# Stepwise mutation of a nanobody against UPF0291 protein EIZ39_21230

The target is UPF0291 protein EIZ39_21230 from Bacillota.

Target sequence: MVTPEKIERINELARKSKSTGLTPAEKKEQDALRQEYIQAVRMSLKANLDSLKIVDEEGNVLKEYGENKLKKDVH

Starting nanobody, numbered sequentially along the chain: QVQLAETGGGLVQPGGARTLSCAASESVESFFAIGWYRQAPGKPRELVAEIGAGDIKLYGDSLKGRFTISRDNAANTVNLQMNNLAPEDTALYYCNAVVISRGGFVHYWGQGTQVTVSS

The predicted pose of the binder on its target:
Amino acid sequence: MVTPEKIERINELARKSKSTGLTPAEKKEQDALRQEYIQAVRMSLKANLDSLKIVDEEGNVLKEYGENKLKKDVH
Amino acid sequence: QVQLAETGGGLVQPGGARTLSCAASESVESFFAIGWYRQAPGKPRELVAEIGAGDIKLYGDSLKGRFTISRDNAANTVNLQMNNLAPEDTALYYCNAVVISRGGFVHYWGQGTQVTVSS
Repeated sequence: MVTPEKIERINELARKSKSTGLTPAEKKEQDALRQEYIQAVRMSLKANLDSLKIVDEEGNVLKEYGENKLKKDVH
Repeated sequence: QVQLAETGGGLVQPGGARTLSCAASESVESFFAIGWYRQAPGKPRELVAEIGAGDIKLYGDSLKGRFTISRDNAANTVNLQMNNLAPEDTALYYCNAVVISRGGFVHYWGQGTQVTVSS
């Protein structure tokens, strides 16, 4: 379940990513927390995420990454 | 408990641009999500754009990349930049904030600001 503490951590990682960058461990943590957050978004909207475009803070399409893993995970 | 105030609506010519702003009574960074919905006469309310944790953004597919949402933590606002506006974008635009509560998610709504696209 996404908690206020997890929101704060996601925000912290996003800020660090824009400044000093993330370690490999922090990047893995960020990816896991983003996935959890996006799942919680589905619950909050009660809507199909397939009808939405999901984008990270740098403009990268996350929905395309998560939903079309063959394009991203194969590489 | 959360108060939201929209500004920036009005008349705009087709092809024009407009920025909507939503000022919040609490830190916009602390919300689960905050963003914009719209409702045109005779149509259901639809999500336009939403920004949340880590500046993750959601956009409705019908916008075809014409709208951009951003969060200004210093001003404590969330802004919707709308470009290449068309008559089908005419609607009442609502700010919406989502807060985590014990029982799940609580939604707060502004009063809305009208955007009218006309020749």

All structures and binding outcomes here are computed predictions, not experimental measurements.

## Step 1. I56->M

Binder I56, in CDR2, rests against target R34 and Y37. Predicted binding under I56->M is improved, and the variant becomes the baseline. M56 keeps both contacts and adds target L62, probably through its longer reach. Binder framework Y37 also gains target K46 and A47, while some packing elsewhere is lost.

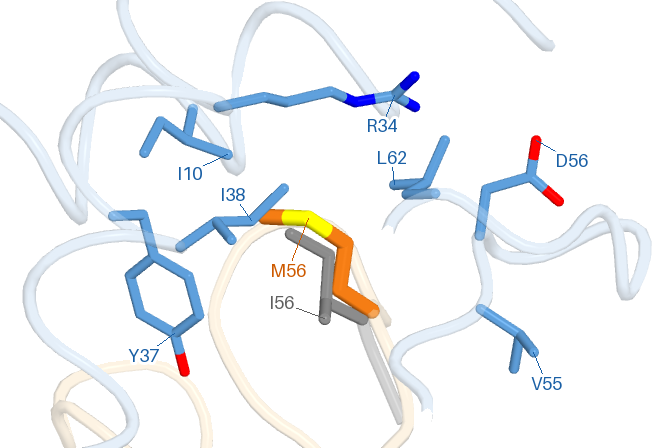
I56->M near target R34, Y37 and L62, with the old side chain gray, the new one orange and target residues blue. Only one of the repeated predictions is pictured each time, with dashes for its possible hydrogen bonds; the discussion ignores those that don't recur across predictions.

## Step 2. E50->L

Binder E50, in CDR2, only grazes target S44 and L45. Modelled binding after E50->L is about the same, so the baseline stands. L50 merely brushes target V41 and L45, suggesting that neither side chain contributes much.

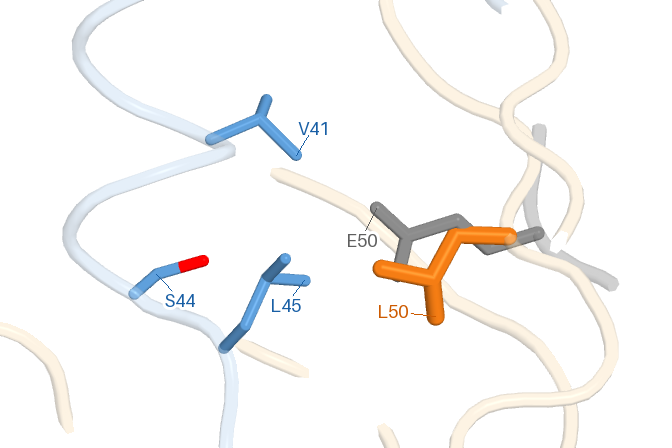
E50->L beside target V41, S44 and L45.

## Step 3. A53->G and L58->D

In CDR2, binder A53 contacts target I7, I10 and Y37, while binder L58 contacts target L45, L52, K53 and I54. With A53->G and L58->D present, the binder's hold is expected to loosen sharply, and both are discarded. No reliable complex emerges. Burying a charge among hydrophobic residues is a plausible cause, but the two effects cannot be separated.

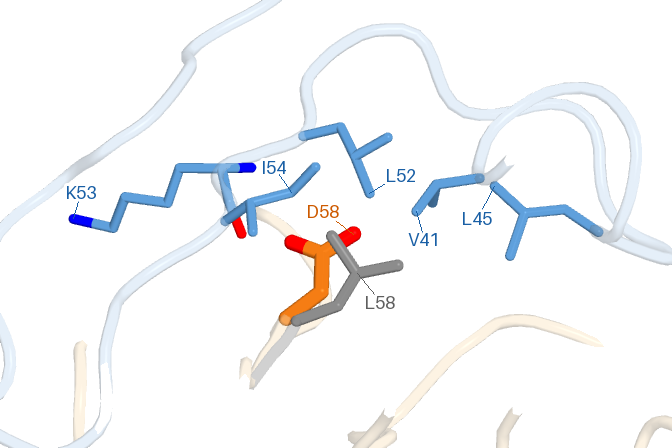
L58->D overlaid on the baseline pose, near target L45, L52 and I54.

## Step 4. G54->E

Binder G54, in CDR2, makes a backbone hydrogen bond to N11 on a target helix. Predicted binding under G54->E is severely impaired, and glycine stays. The binder cannot be placed confidently, perhaps because a side chain crowds the loop's close approach to the helix.

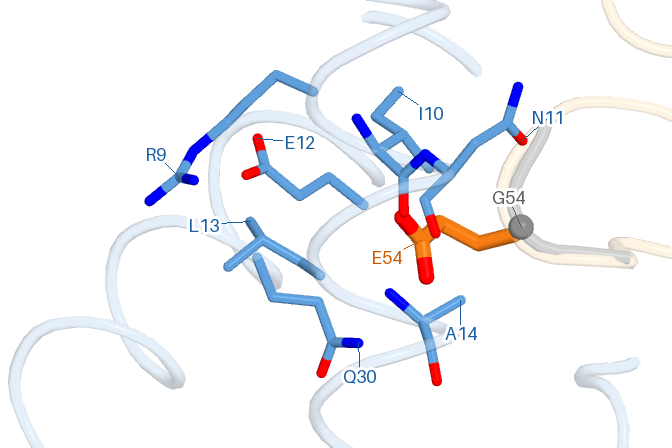
G54->E overlaid on the baseline pose, near target I10, N11 and A14.

## Step 5. F105->P

Binder F105, in CDR3, lies against target helix residues M43 and S44. Computed binding after F105->P is much weaker, and the mutation is dropped. P105 reaches only target S44, and binder I100 loses target V2. Proline probably covers too little of the helix and may distort the loop.

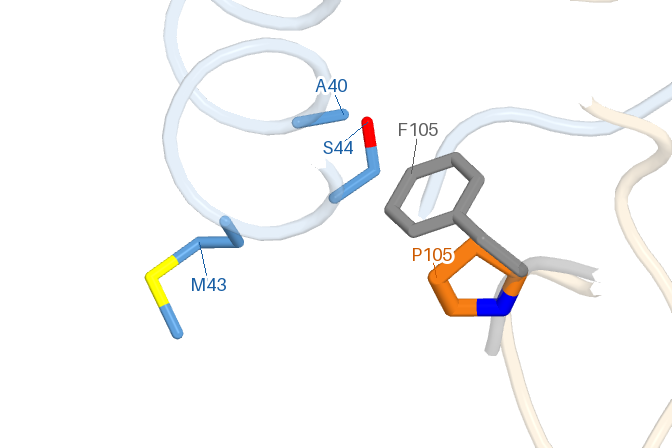
F105->P beside target A40, M43 and S44.

## Step 6. L58->P

Binder L58 touches target L45 and strand residues L52, K53 and I54. With L58->P present, the hold is predicted to loosen greatly, so the baseline is unchanged. No dependable pose results. The flanking binder residues normally pair with the target strand through backbone hydrogen bonds, an arrangement that proline likely disrupts.

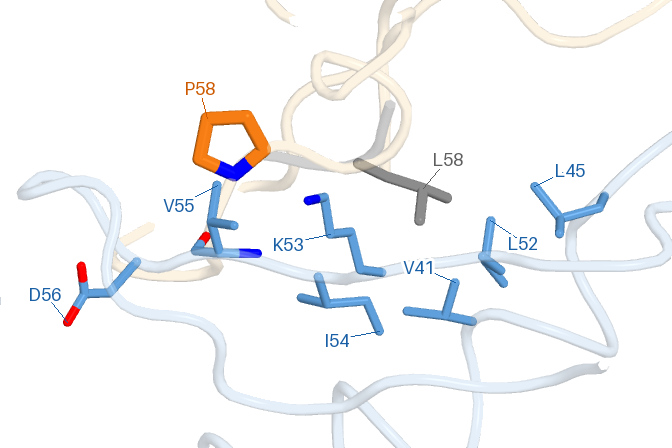
L58->P overlaid on the baseline pose, near target L52, K53 and I54.

## Step 7. L58->I

The same binder leucine, against target L45 and L52 to I54, becomes its isomer. Modelled binding under L58->I is improved, and the mutation joins the baseline. I58 keeps target L52 and I54 and trades L45 and K53 for V41. Its β-branched side chain may suit the strand geometry while keeping the patch hydrophobic.

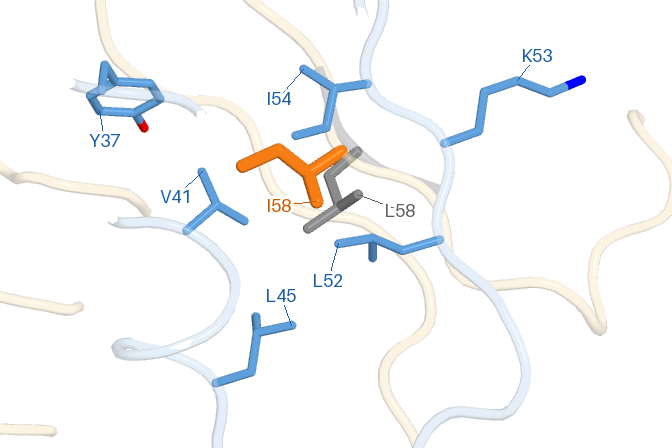
L58->I among target V41, L45, L52 and I54.

## Step 8. G54->R

Binder G54, whose backbone bonds to target N11, receives a long, positive side chain. Predicted binding after G54->R is far weaker, and glycine is retained. Again there is no credible pose. Since opposite charges fare alike, crowding or backbone shape is a likelier cause than electrostatics.

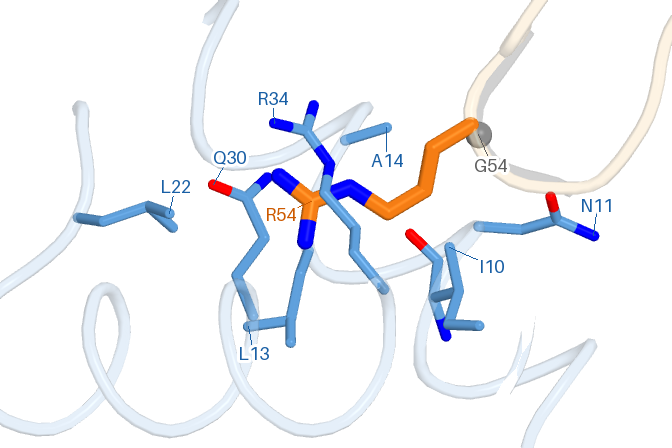
G54->R overlaid on the baseline pose, near target N11, A14 and R34.

## Step 9. F32->Y

Binder F32, in CDR1, nestles among target V2, Y37, A40, V41 and S44, with a backbone hydrogen bond to that tyrosine. With F32->Y present, the hold is expected to loosen markedly, and the mutation is rejected. The binder's placement becomes uncertain. This snug, mostly nonpolar pocket probably cannot accommodate the added hydroxyl.

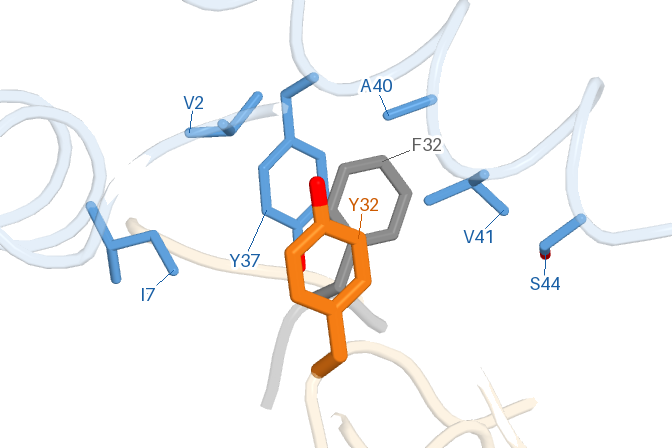
F32->Y among target V2, Y37, A40, V41 and S44.

## Step 10. K57->R and I100->L

Binder K57, in CDR2, pairs backbone to backbone with target V55. Binder I100, in CDR3, touches target V2, T3, P4 and I7. Computed binding under K57->R and I100->L is improved, and both are carried forward.

Both positions keep their partners. Target I7 exchanges binder A53 for F32, and binder framework R45 engages target K46. These small adjustments may explain the gain, but neither mutation can be credited alone.

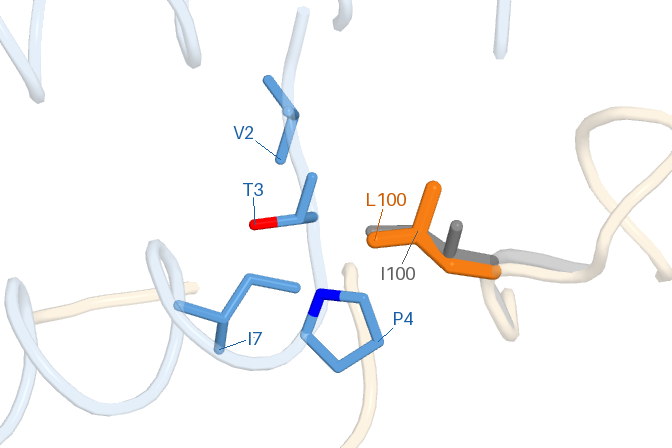
I100->L beside target V2, T3, P4 and I7.

## Step 11. E29->S and D55->H

Binder E29, in CDR1, has a backbone hydrogen bond to target N11 and a salt bridge to R15. Binder D55, in CDR2, forms a salt bridge with target K18 but lies against the like-charged E57. Predicted binding after E29->S and D55->H is about the same, and neither is kept.

S29 makes no stable contact, while H55 touches target E57 without bridging to K18. Relief of charge repulsion may offset the lost bonds.

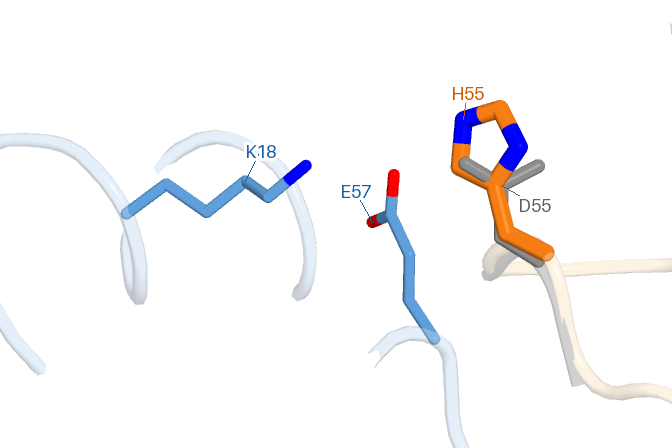
D55->H near target K18 and E57.

## Step 12. M56->I

Binder M56 now contacts target R34, Y37, I38 and L62. With the reversion M56->I present, the hold is predicted to loosen, so methionine stays. I56 loses target I38, and binder framework D61 loses contacts with target D50 and S51. As in step 1, the longer, flexible chain seems to fit better.

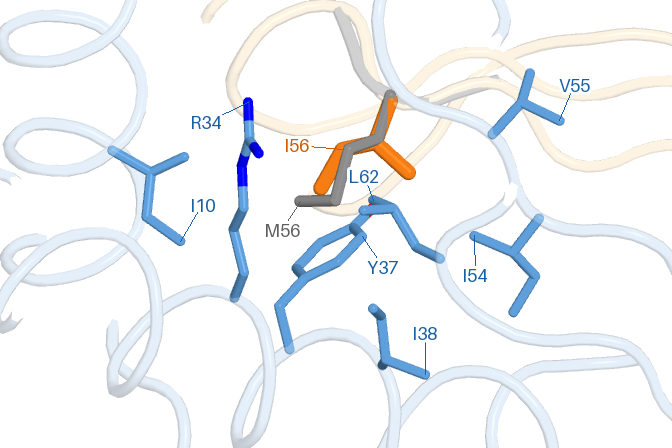
M56->I among target R34, Y37, I38 and L62.

## Step 13. Y59->Q

Binder Y59, in CDR2, pairs with the backbone of target K53 and leans on V55. Modelled binding under Y59->Q is essentially preserved, and the baseline keeps tyrosine. Q59 retains the backbone bond but leaves target V55, which binder R57 now covers. The main chain probably matters more here than the ring.

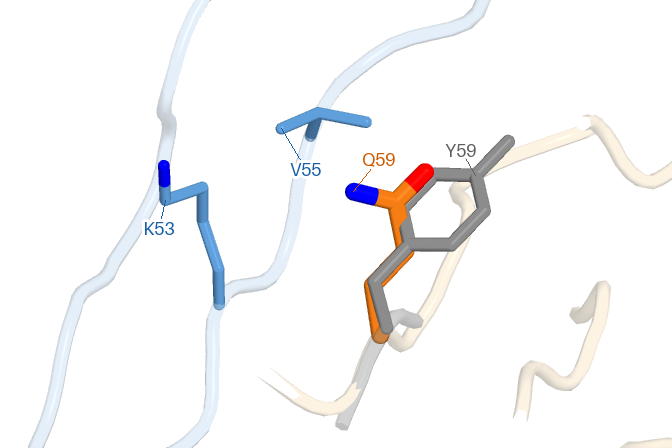
Y59->Q beside target K53 and V55.

## Step 14. G52->A

Binder G52, in CDR2, makes only glancing contact with target Y37. Computed binding after G52->A is much weaker, and the mutation is discarded. No trustworthy pose is found. So light a contact does not explain this, although a methyl group could crowd or reshape the loop.

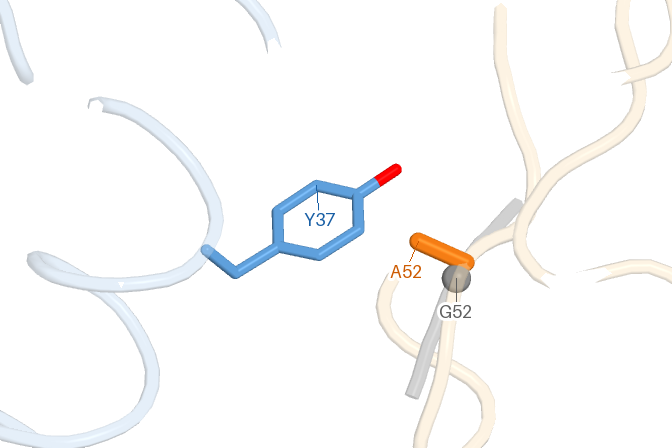
G52->A beside target Y37.

## Step 15. F32->V

Binder F32 fills the pocket now lined by target V2, I7, Y37, A40, V41 and S44. With F32->V present, the hold is expected to loosen greatly, so phenylalanine remains. V32 retains only target Y37, the pose shifts, and binder E29 loses its bonds to target N11 and R15. Valine appears too small for a pocket that also disfavors tyrosine.

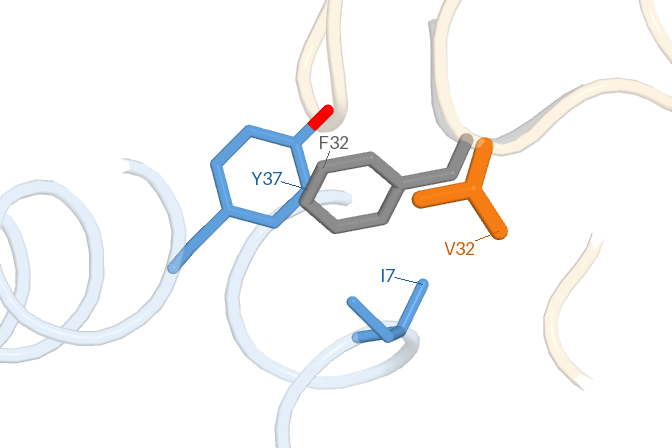
F32->V near target I7 and Y37, with the old binder overlaid on the new pose.

## Step 16. G54->D

Binder G54, hydrogen-bonded to target N11, takes a short acidic side chain. Predicted binding under G54->D is strongly impaired, and the baseline stands. D54 keeps that bond, touches target I10 and A14, and forms a salt bridge with R34. However, binder E29 loses its bonds to target N11 and R15, suggesting that making room for a side chain disturbs neighboring contacts.

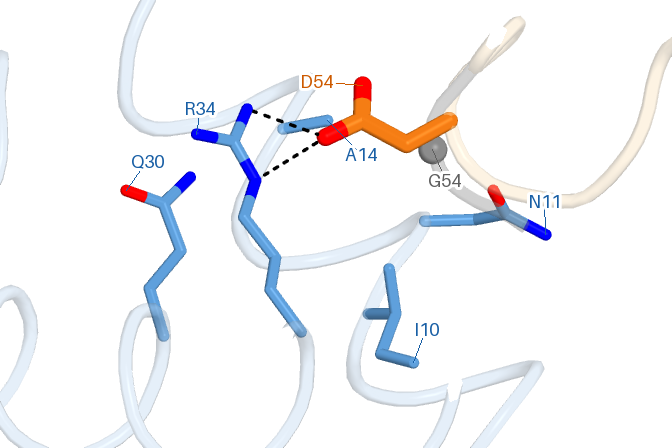
G54->D among target I10, N11, A14 and R34.

## Step 17. F105->W

Binder F105, against target M43 and S44, gains a larger ring system. Modelled binding after F105->W is weaker, and the mutation is not kept. W105 adds target A40, but binder D61 loses its hydrogen bonds to target S51, and binder R45 its packing against target K46. The extra bulk may unsettle the framework's fit.

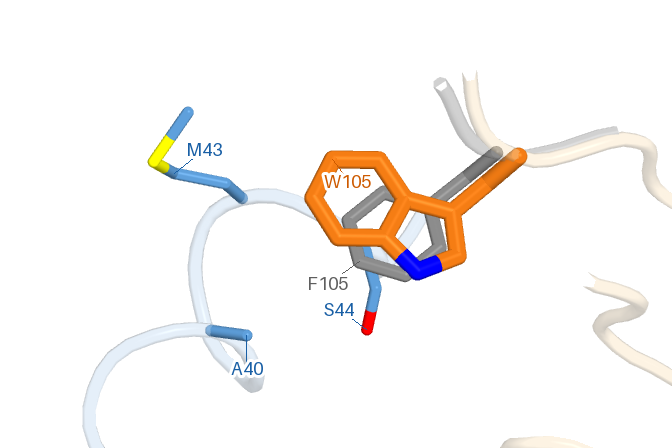
F105->W beside target A40, M43 and S44.

## Step 18. D55->M

Binder D55 still bridges to target K18 while lying against the acidic target E57. Provided D55->M is present, the hold is predicted to tighten, and the mutation enters the baseline. M55 gives up the salt bridge but still touches target E57, and binder R57 gains packing against target V55. Removing the repulsion likely outweighs the lost bridge; in step 11, E29->S may have masked a similar benefit.

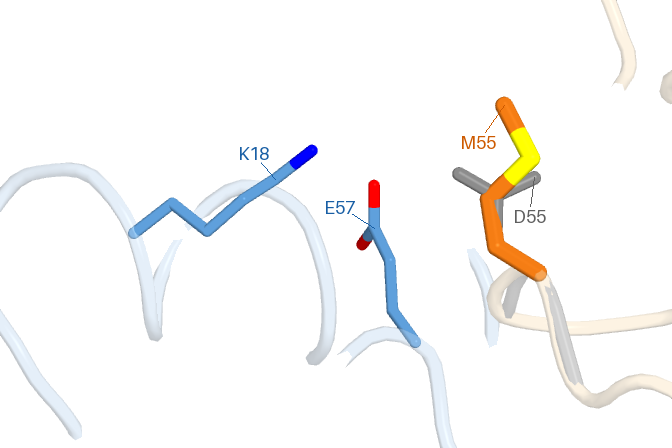
D55->M near target K18 and E57.

## Step 19. G54->M and M55->V

Binder G54 bonds to target N11, and binder M55 touches target E57. Computed binding under G54->M and M55->V is severely impaired, and both are dropped. Binder V55 keeps its partner, whereas M54 exchanges the hydrogen bond for contacts with target I10, A14 and R34. Binder E29 detaches from target N11 and R15. Earlier steps implicate the loss of glycine, though valine may contribute.

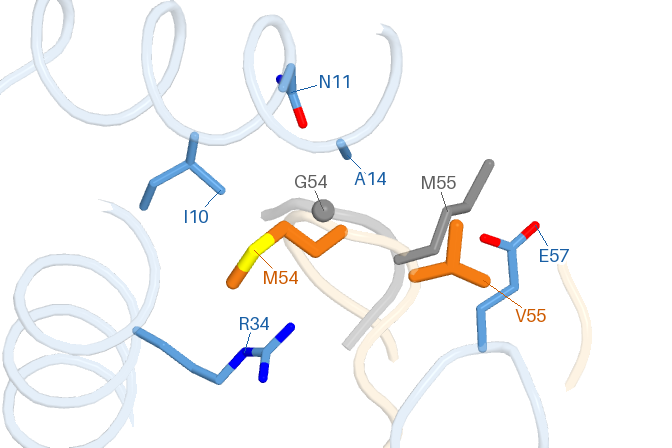
G54->M and M55->V near target I10, N11, A14, R34 and E57.

## Final design and what the target favors

The best design comes from step 18 and carries D55->M, I56->M, K57->R, L58->I and I100->L. Its interface is modelled with confidence, and its predicted binding is far better than that of the starting nanobody.

Final sequence: QVQLAETGGGLVQPGGARTLSCAASESVESFFAIGWYRQAPGKPRELVAEIGAGMMRIYGDSLKGRFTISRDNAANTVNLQMNNLAPEDTALYYCNAVVLSRGGFVHYWGQGTQVTVSS

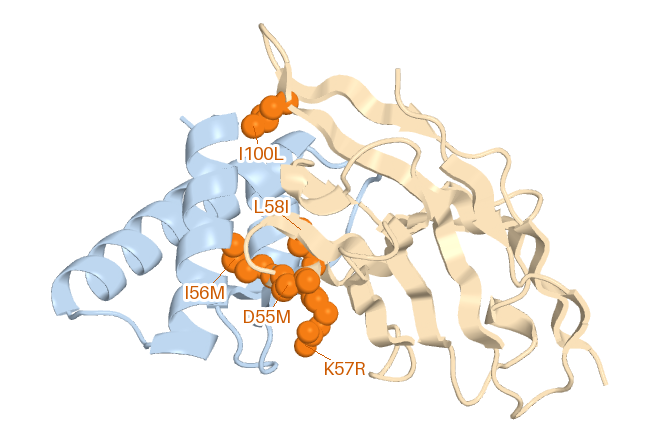
The final complex, with the target pale blue, the binder pale orange and side chains that differ from the start as orange spheres.

The predictions favor a binder whose CDR2 pairs with the target strand at K53 and V55, using the backbones of binder positions 59 and 57. Around this pairing they prefer hydrophobic side chains: isoleucine at 58 against target V41, L52 and I54, flexible methionine at 56, and neutral methionine over aspartate at 55, beside target E57.

Against the target's helices and N-terminus, they favor phenylalanine at binder positions 32 and 105 and an aliphatic residue at 100. Binder E29 and framework Y37, R45 and D61 supply polar contacts, while positions 50 and 59 tolerate the substitutions tried.

The predictions disfavor replacing binder G52 or G54, placing proline at 58 or 105, resizing either phenylalanine and, less certainly, putting a charge at 58. Extra local contacts bring no predicted gain at 54 or 105, where they come with the loss of polar bonds elsewhere.